# Fitting a minibinder to a Brevibacterium hydrolase family protein

The target was a fumarylacetoacetate hydrolase family protein from Brevibacterium: MPLIGYLDNGVRHIGEVRGDDVYPIGTVEAFYAGEVDTPAEDAAPIARAELTEAPFVPETSRVFCVGINYHSHAEESKRGAGQDLPKFPMIFGRWESTLVTNGTTVPVPANEGLDWEVELAFVMKDTVWMADKETARSHVLGYTAFNDISARKKQLATTQFTLGKNADRSGPIGPELYRPDEIGDVDDLTVTTTVNGEVMQNGNTRDLIFKIEDLIAYITDTVTMLPGDVVATGTPGGVGLGLTPPRYLGPGDVVEVEVESIGKLRNEIVEHS

The starting design was a minibinder of 64 residues: EIIINQEEMAYLKNELGMQLIFIHGDHFTFVLHYDGDVYLIIFRYKDDNYILEYFEQLYSKDDR

Computed backbone of the complex, before any changes:
């Protein structure tokens, strides 16, 4: 039974999805503190259609994003330009305050071009320092979809990416969080992006360069990860910036990202006021 | 049609600091920061050479 985040009186809550209903577990804060983990036996269900969705992580969470992390194609990588694959994952941060959910609008700033990036993401359940790769995945709470929507002009104006990866409302996450025993092989999931019904990305997590355990080990040898921290694992080819000519999202466009077995995030692009 | 060889690609990367940002098939997308300008450059790899597929100035130093 996957998990979903929602608002109740301005406070983030987490619940278990059962069909068209959600069974409350508790506040997001209590859940990640380990105080609650399943719906009470007598929990009253809430109709999912009546919920105001919210991120299923604490507002204190950090979001670790990864740069180039997909093999393009085994033969093409070998025949490509003699380009060395990255020796280390390029980790950059996204602020939690940019996280939004399925169905929200995403504003494009004036004179910007927004771009899509379908990603498998995972959420930590444990405090983790100096993770052992062989056990690193045991610290994962669950898996979800993420759209690392990027403001490409600002992202590339300098070398740190910070503003371009933190445009307002540019981090759709969800729609649900699947625990490891609720999903198949996370190393073999199709990831797709469509824009106005046109397929723009079509990749598979088997092609990740740095795997989940590699990312956890790399991050935790410098940064203690905490329950509720998010890692977005990178995106396959087919981002708009990589097209010839480049293509961007503008007002009125609808972007959908999907991770197999998890679901879709659908967001409409609007003008930023 | 602009085609560059391995030595010219190495010069762009190592001497001018052109940075690879995306790979899609045989297409390689770079950003170059040069003399206050910012360029988006896409090459297609073929037969040990790089064929220029797209070139755009994203910023000029006059935009600041």
């Amino acid at each position: 039974m996957p998990l979903i985040g929602y608002l109740d009186n301005g406070v983030r809550h987490i619940g278990e999805v059962r069909g068209d209903d959600v069974y409350p577990i508790g506040t997001v804060e209590a859940f990640y503190a380990g105080e609650v983990d399943t719906p009470a036996e007598d929990a009253a269900p809430i109709a999912r259609a009546e919920l105001t969705e919210a991120p299923f992580v604490p507002e204190t969470s950090r979001v670790f994003c990864v740069g180039i992390n997909y093999h393009s194609h085994a033969e093409e990588s070998k025949r490509g330009a003699g380009q060395d694959l990255p020796k280390f994952p390029m980790i950059f941060g996204r602020w939690e305050s940019t996280l939004v959910t399925n169905g929200t609008t995403v504003p494009v700033p004036a004179n910007e071009g927004l771009d899509w990036e379908v990603e498998l993401a995972f959420v930590m359940k444990d405090t983790v320092w100096m993770a052992d790769k062989e056990t690193a995945r045991s610290h994962v709470l669950g898996y979800t979809a993420f759209n690392d929507i990027s403001a490409r002009k600002k992202q590339l104006a300098t070398t740190q990416f910070t503003l371009g990866k933190n445009a307002d409302r540019s981090g759709p996450i969800g729609p649900e969080l699947y625990r490891p025993d609720e999903i198949g092989d996370v190393d073999d999931l199709t990831v797709t992006t469509t824009v106005n019904g046109e397929v723009m990305q079509n990749g598979n997590t088997r092609d990740l360069i740095f795997k989940i355990e590699d990312l956890i080990a790399y991050i935790t040898d410098t940064v203690t990860m905490l329950p509720g921290d998010v890692v977005a694992t990178g995106t396959p080819g087919g981002v708009g910036l990589g097209l010839t000519p480049p293509r961007y999202l503008g007002p009125g466009d609808v972007v959908e990202v999907e991770v197999e077995s998890i679901g879709k995030l659908r967001n409409e692009i609007v003008e930023h006021s | 049609e602009i085609i560059i060889n391995q030595e010219e690609m190495a010069y762009l990367k190592n001497e001018l600091g052109m940075q690879l940002i995306f790979i899609h098939g045989d297409h390689f997308t770079f950003v170059l920061h040069y003399d206050g300008d910012v360029y988006l450059i896409i090459f297609r790899y073929k037969d040990d050479n790089y064929i220029l597929e797209y070139f755009e100035q994203l910023y000029s130093k006059d935009d600041r």

The site on the target had three parts: a mostly looped stretch from Ile68 to Leu85, a helix and adjoining loop from Lys153 to Phe161, and a segment rich in glycine and proline from Gly237 to Tyr248. The binder faced them mainly with its strands. All structures and binding outcomes here were computed, with none measured in an experiment.

Each step made one replacement in the working design, meaning the best design up to that point.

## The strands and the Gly238 loop

Step 1 changed binder Glu56 to Asp, and the variant was expected to bind about as tightly. Neither acidic side chain made steady contact with the target from this spot on strand 5. A hydrogen bond appeared between binder Tyr50 and target Asp84 without evident benefit, and Glu56 stayed.

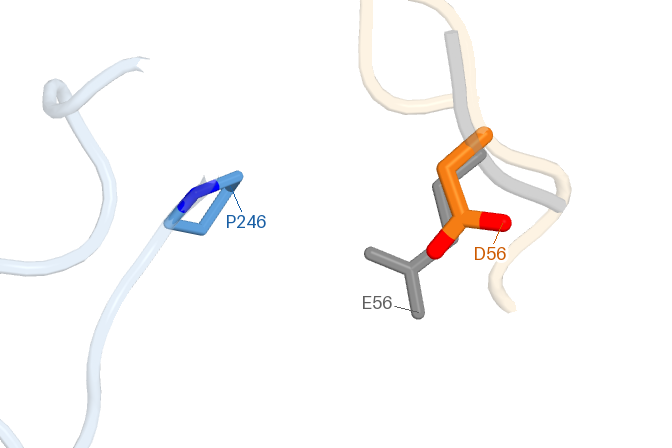
Binder Glu56 to Asp near target Pro246, with the old side chain in gray, the new one in orange and the target in blue. Only one of the repeated predictions is pictured each time, with dashes for its possible hydrogen bonds; only those that persist from model to model count as bonds in the text.

In step 2, changing binder Phe28 to Tyr kept predicted binding steady. On strand 3, the phenylalanine had only grazed target Ala81, while tyrosine, the same ring plus a hydroxyl, rested against target Gln83. The closer contact seemed to add little, so Phe28 remained.

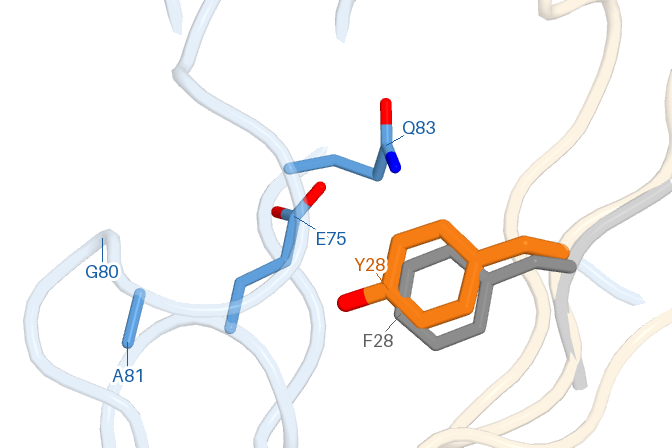
Binder Phe28 to Tyr, with target Glu75, Gly80, Ala81 and Gln83.

The His24 to Asp variant of step 3 was predicted to be a better binder than the working design. On binder strand 2, histidine had lain against target Gly237 and Gly238 and hydrogen bonded to the Gly238 backbone. Aspartate kept that bond and the Gly237 contact. Glycines leave the main chain exposed, and a short polar group may have fitted against it more comfortably than a ring. Asp24 was carried forward.

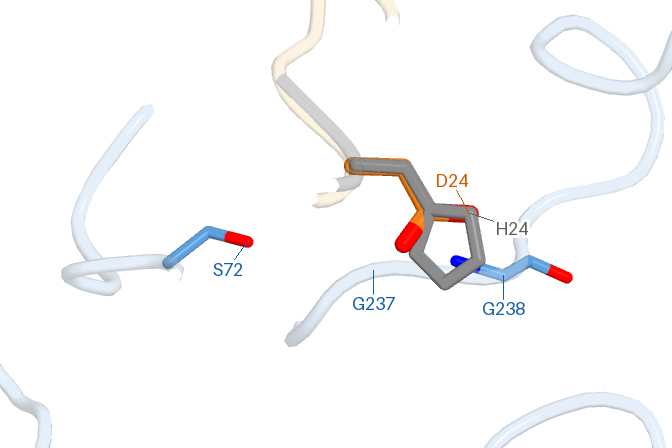
Binder His24 to Asp, with target Ser72, Gly237 and Gly238.

With Glu53 to Pro in step 4, the binder was expected to hold on about as well as before. Proline settled against target Thr244, which the glutamate had only brushed from strand 5. Binder Phe28 also met target Gly80, and binder Tyr45 met target Arg79. These contacts brought no clear advantage, and Glu53 was retained.

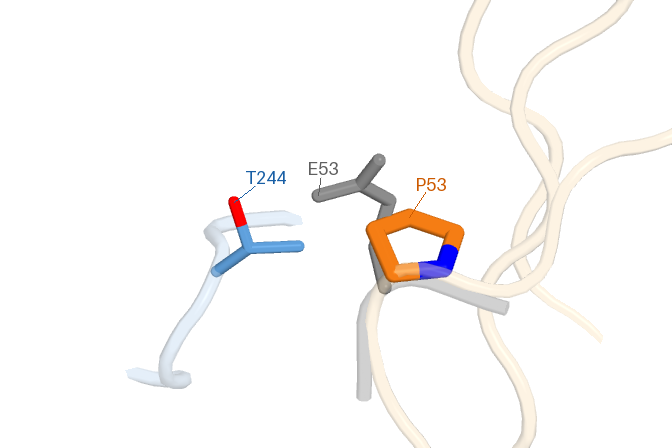
Binder Glu53 to Pro beside target Thr244.

In step 5, changing binder Asp24 to Ala lowered predicted binding. Alanine still touched target Gly237, but its methyl group could not hydrogen bond to the Gly238 backbone. Small size alone was apparently not enough, and the working design kept Asp24.

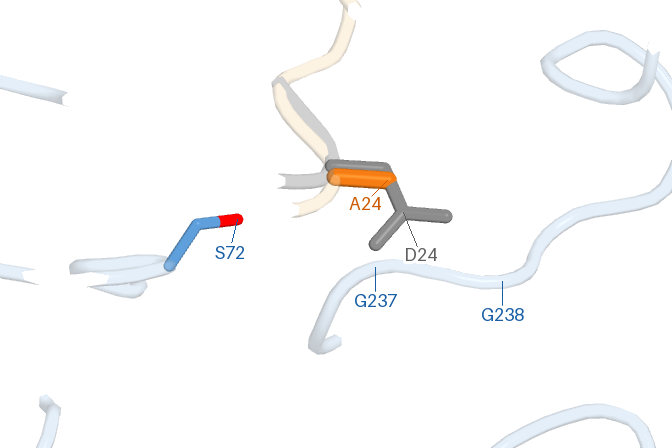
Binder Asp24 to Ala, with target Ser72, Gly237 and Gly238.

## The nonpolar surfaces at Leu156, Ile68 and Val239

Step 6, Val38 to Met on binder strand 4, gave a worse predicted binder than the working design. Methionine pressed against target Leu156 and Ala157, which valine had hardly reached. Binder Leu40 gained contact with target Pro246, and binder Tyr50 bonded to target Asp84. However, binder His33, Ile42 and Leu58 lost their packing against target Thr158, Thr244 and Leu156, respectively. The longer side chain may have won its place by unsettling the surrounding fit. Val38 stayed.

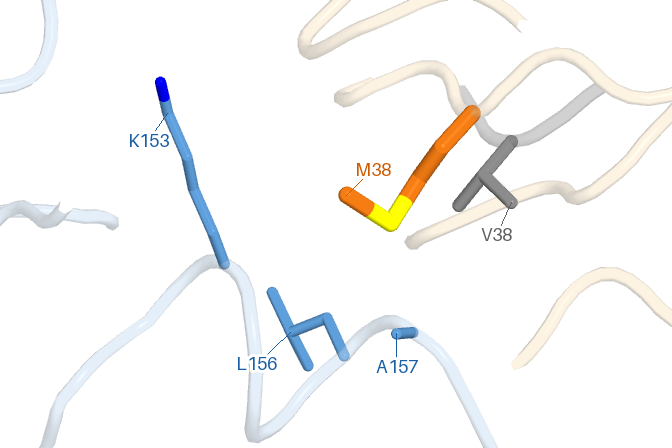
Binder Val38 to Met, with target Lys153, Leu156 and Ala157.

With Leu20 to Ala in step 7, the binder was expected to bind less tightly. Leucine had reached from strand 2 to nestle against target Ile68, whereas alanine scarcely touched it. Pairing these nonpolar side chains probably shielded both from water, and Leu20 was kept.

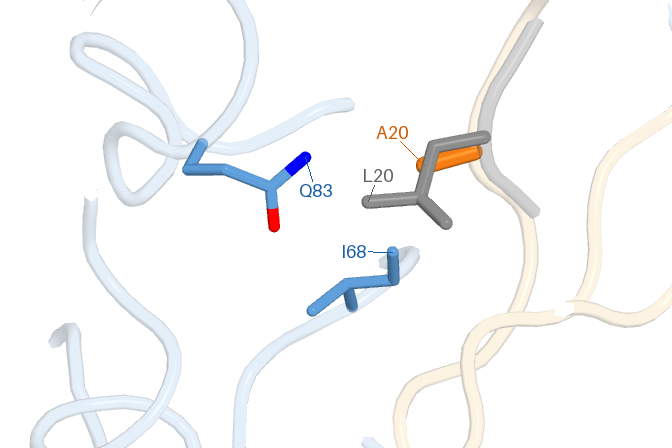
Binder Leu20 to Ala, with target Ile68 and Gln83.

In step 8, changing binder Phe22 to Val raised predicted binding. In the working design, this strand 2 phenylalanine had leaned only on target Val239. Valine met Val239, Leu241 and Gly242, and the neighboring binder Ile21 gained contact with target Phe161.

In exchange, the backbone of binder Gly25 lost its hydrogen bond to target Ser72, and binder Ile42 came away from target Gly242 and Thr244. The compact, branched side chain may have let strand 2 sit more snugly, outweighing those losses. Val22 joined Asp24 in the working design.

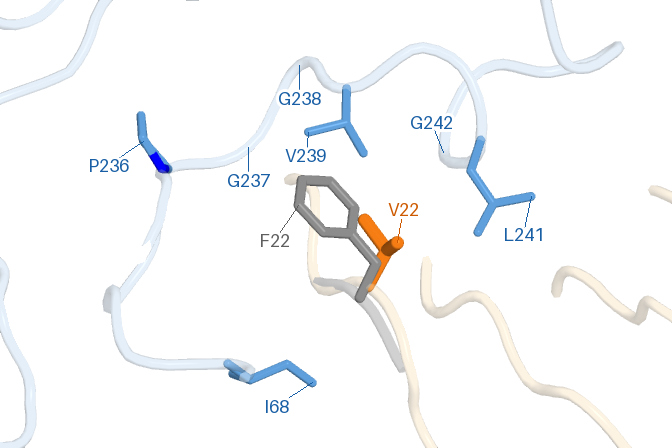
Binder Phe22 to Val, with target residues including Ile68, Val239, Leu241 and Gly242.

## Around Leu241 and the flanking loops

The Thr29 to Asn variant of step 9 was modelled as a far worse binder than the working design. Threonine, on binder strand 3, had only skimmed target Leu241 and Gly242. Asparagine hydrogen bonded to the Leu241 backbone, binder Ile21 also reached Leu241, and binder Gly25 regained its bond to target Ser72. These gains did not explain the large drop, though partly burying a polar amide may have cost more than its bond repaid. Thr29 remained.

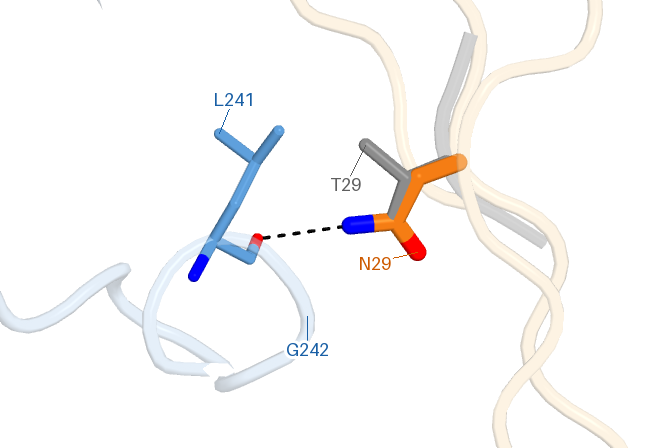
Binder Thr29 to Asn beside target Leu241 and Gly242.

With Asp48 to Ile in step 10, the binder was expected to bind far less tightly. The aspartate sat in a binder loop with no lasting target contact, and the variant could not be placed reliably on the target, so contacts offered no explanation. Aspartate often suits tight turns, and a branched, nonpolar isoleucine might have disturbed the turn between strands 4 and 5. Asp48 stayed.

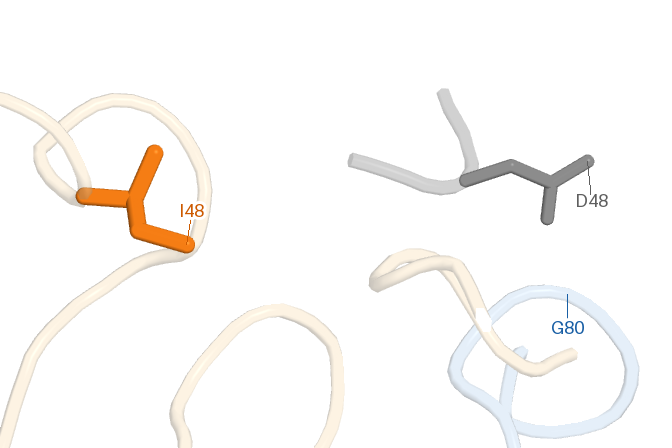
Binder Asp48 to Ile near target Gly80, with the variant overlaid on the earlier design's pose.

In step 11, changing binder Asp24 to Asn left predicted binding about level. Asparagine gave up the packing against target Gly237 but preserved the bond to the Gly238 backbone. Elsewhere, binder Thr29 bonded to the backbone of target Leu241, and binder Ile42 met target Pro246. Taken with histidine and alanine, this suggested that position 24 needed a short hydrogen bonding side chain more than a negative charge. Asp24 was retained.

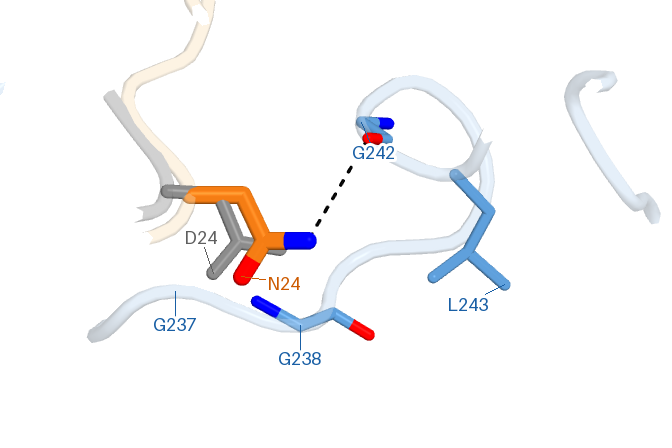
Binder Asp24 to Asn, with target Gly237, Gly238, Gly242 and Leu243.

## Strand 5 and the rim of the interface

Step 12, binder Glu53 to Lys, gave a variant predicted to be about as good as the working design. Lysine, like glutamate, only brushed target Thr244, while binder Lys13 reached target Asp84 and binder Ile42 reached target Pro246. Since an acid, a base and proline had all fared alike, position 53 seemed permissive. Glu53 stayed.

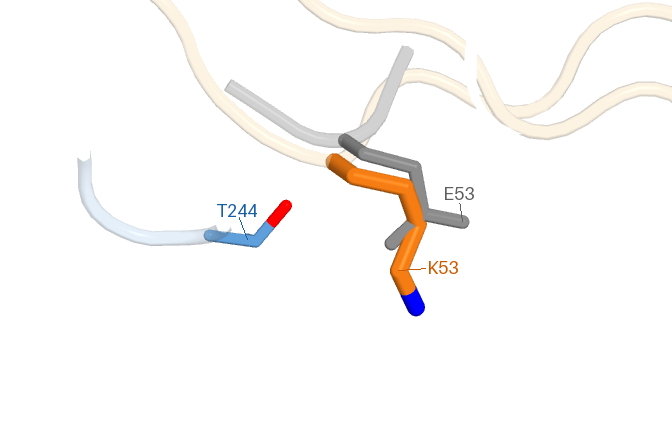
Binder Glu53 to Lys beside target Thr244.

With Leu58 to Asp in step 13, the binder was expected to bind roughly as tightly. The leucine's contact with target Leu156 vanished, and aspartate found no steady partner. Next door, binder Tyr59 traded its bond to the target Lys153 backbone and its Ala157 contact for packing against target Arg152 and Leu156 and a hydrogen bond to Tyr248. That rearrangement may have offset the loss. Leu58 was kept.

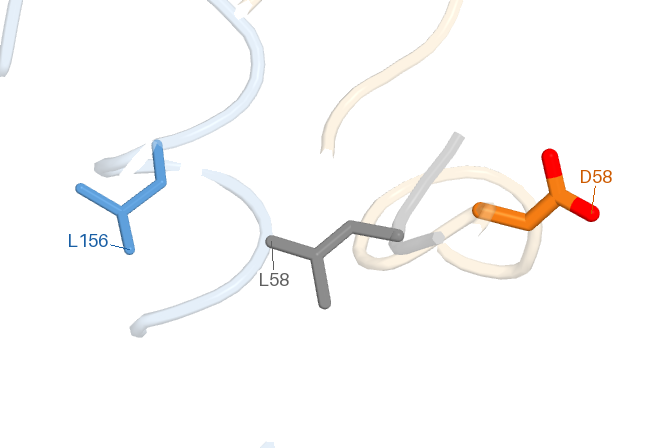
Binder Leu58 to Asp beside target Leu156.

In step 14, changing binder Asp37 to Ser made little difference to computed binding. Neither residue engaged the target steadily from this position on strand 4, so one small polar side chain presumably served as well as another. Asp37 remained.

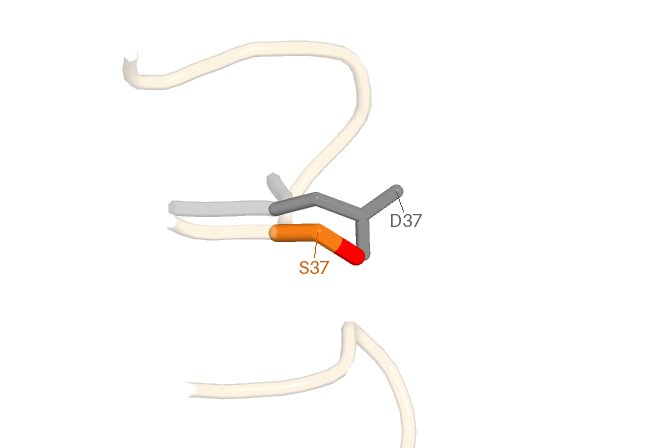
Binder Asp37 to Ser, with no target residue near enough to be drawn.

Step 15 tried binder Phe28 to Tyr again, now alongside Val22 and Asp24, and the variant was predicted to roughly match the working design. Phenylalanine had made glancing contact with target Asp84, while tyrosine lay against target Gln83 and bonded to the Gly82 backbone. Binder Gly25 recovered its bond to target Ser72, but binder Tyr45 left target Gly80. Bonds to an exposed loop compete with water, which may have limited their value. Phe28 stayed.

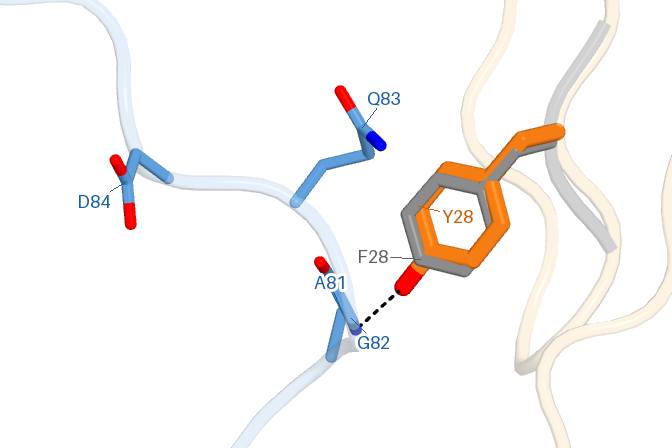
Binder Phe28 to Tyr, with target Ala81, Gly82, Gln83 and Asp84.

With Tyr59 to Leu in step 16, the binder was expected to bind about as well. Leucine preserved the packing against target Lys153 and Ala157 but lost the hydrogen bond to the Lys153 backbone. Either that bond mattered little, or the returning bond from binder Gly25 to target Ser72 made up for it. Tyr59 was retained.

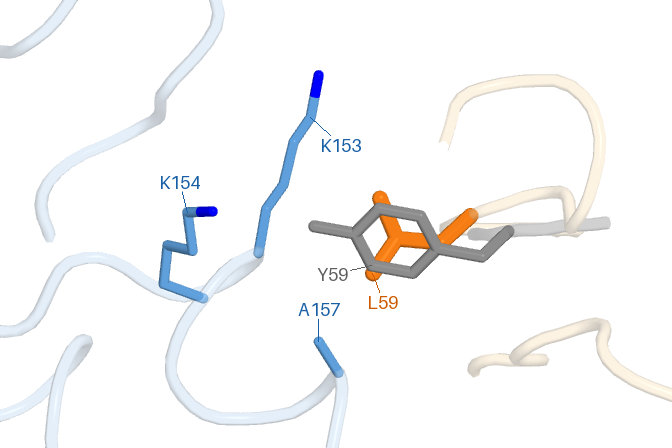
Binder Tyr59 to Leu, with target Lys153, Lys154 and Ala157.

## The interface as a whole

The best design overall combined Phe22 to Val with His24 to Asp and was predicted to bind far better than the start: EIIINQEEMAYLKNELGMQLIVIDGDHFTFVLHYDGDVYLIIFRYKDDNYILEYFEQLYSKDDR

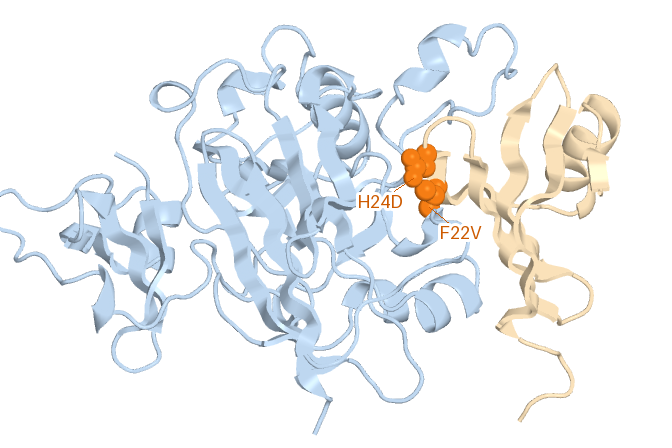
The whole final complex, with the target in pale blue, the binder in pale orange and the side chains that differ from the start as orange spheres.

In this confidently modelled interface, binder strand 2 touched all three parts of the site. Binder Leu20 and Ile23 met target Ile68, Ile21 met target Leu156 and Phe161, and Val22 and Asp24 lay along the glycine-rich segment. Among positions never varied, binder His33 bonded to the backbone of target Leu156 and Ala157, binder Tyr54 rested on target Pro245 and Pro246, and binder Lys13 formed a salt bridge with target Asp84.

The predictions favored a nonpolar side chain at binder position 20 long enough to reach target Ile68, a compact nonpolar one at 22, and a short polar one at 24, Asp or Asn, able to bond to the target Gly238 backbone. Binder positions 28, 37, 53, 56, 58 and 59 tolerated the replacements tried. The predictions went against Ala at 20 or 24, the original rings at 22 and 24, Met at 38 and, most strongly, Asn at 29 and Ile in the loop at 48. On this target they appeared to favor a close fit along strand 2 over extra contacts elsewhere.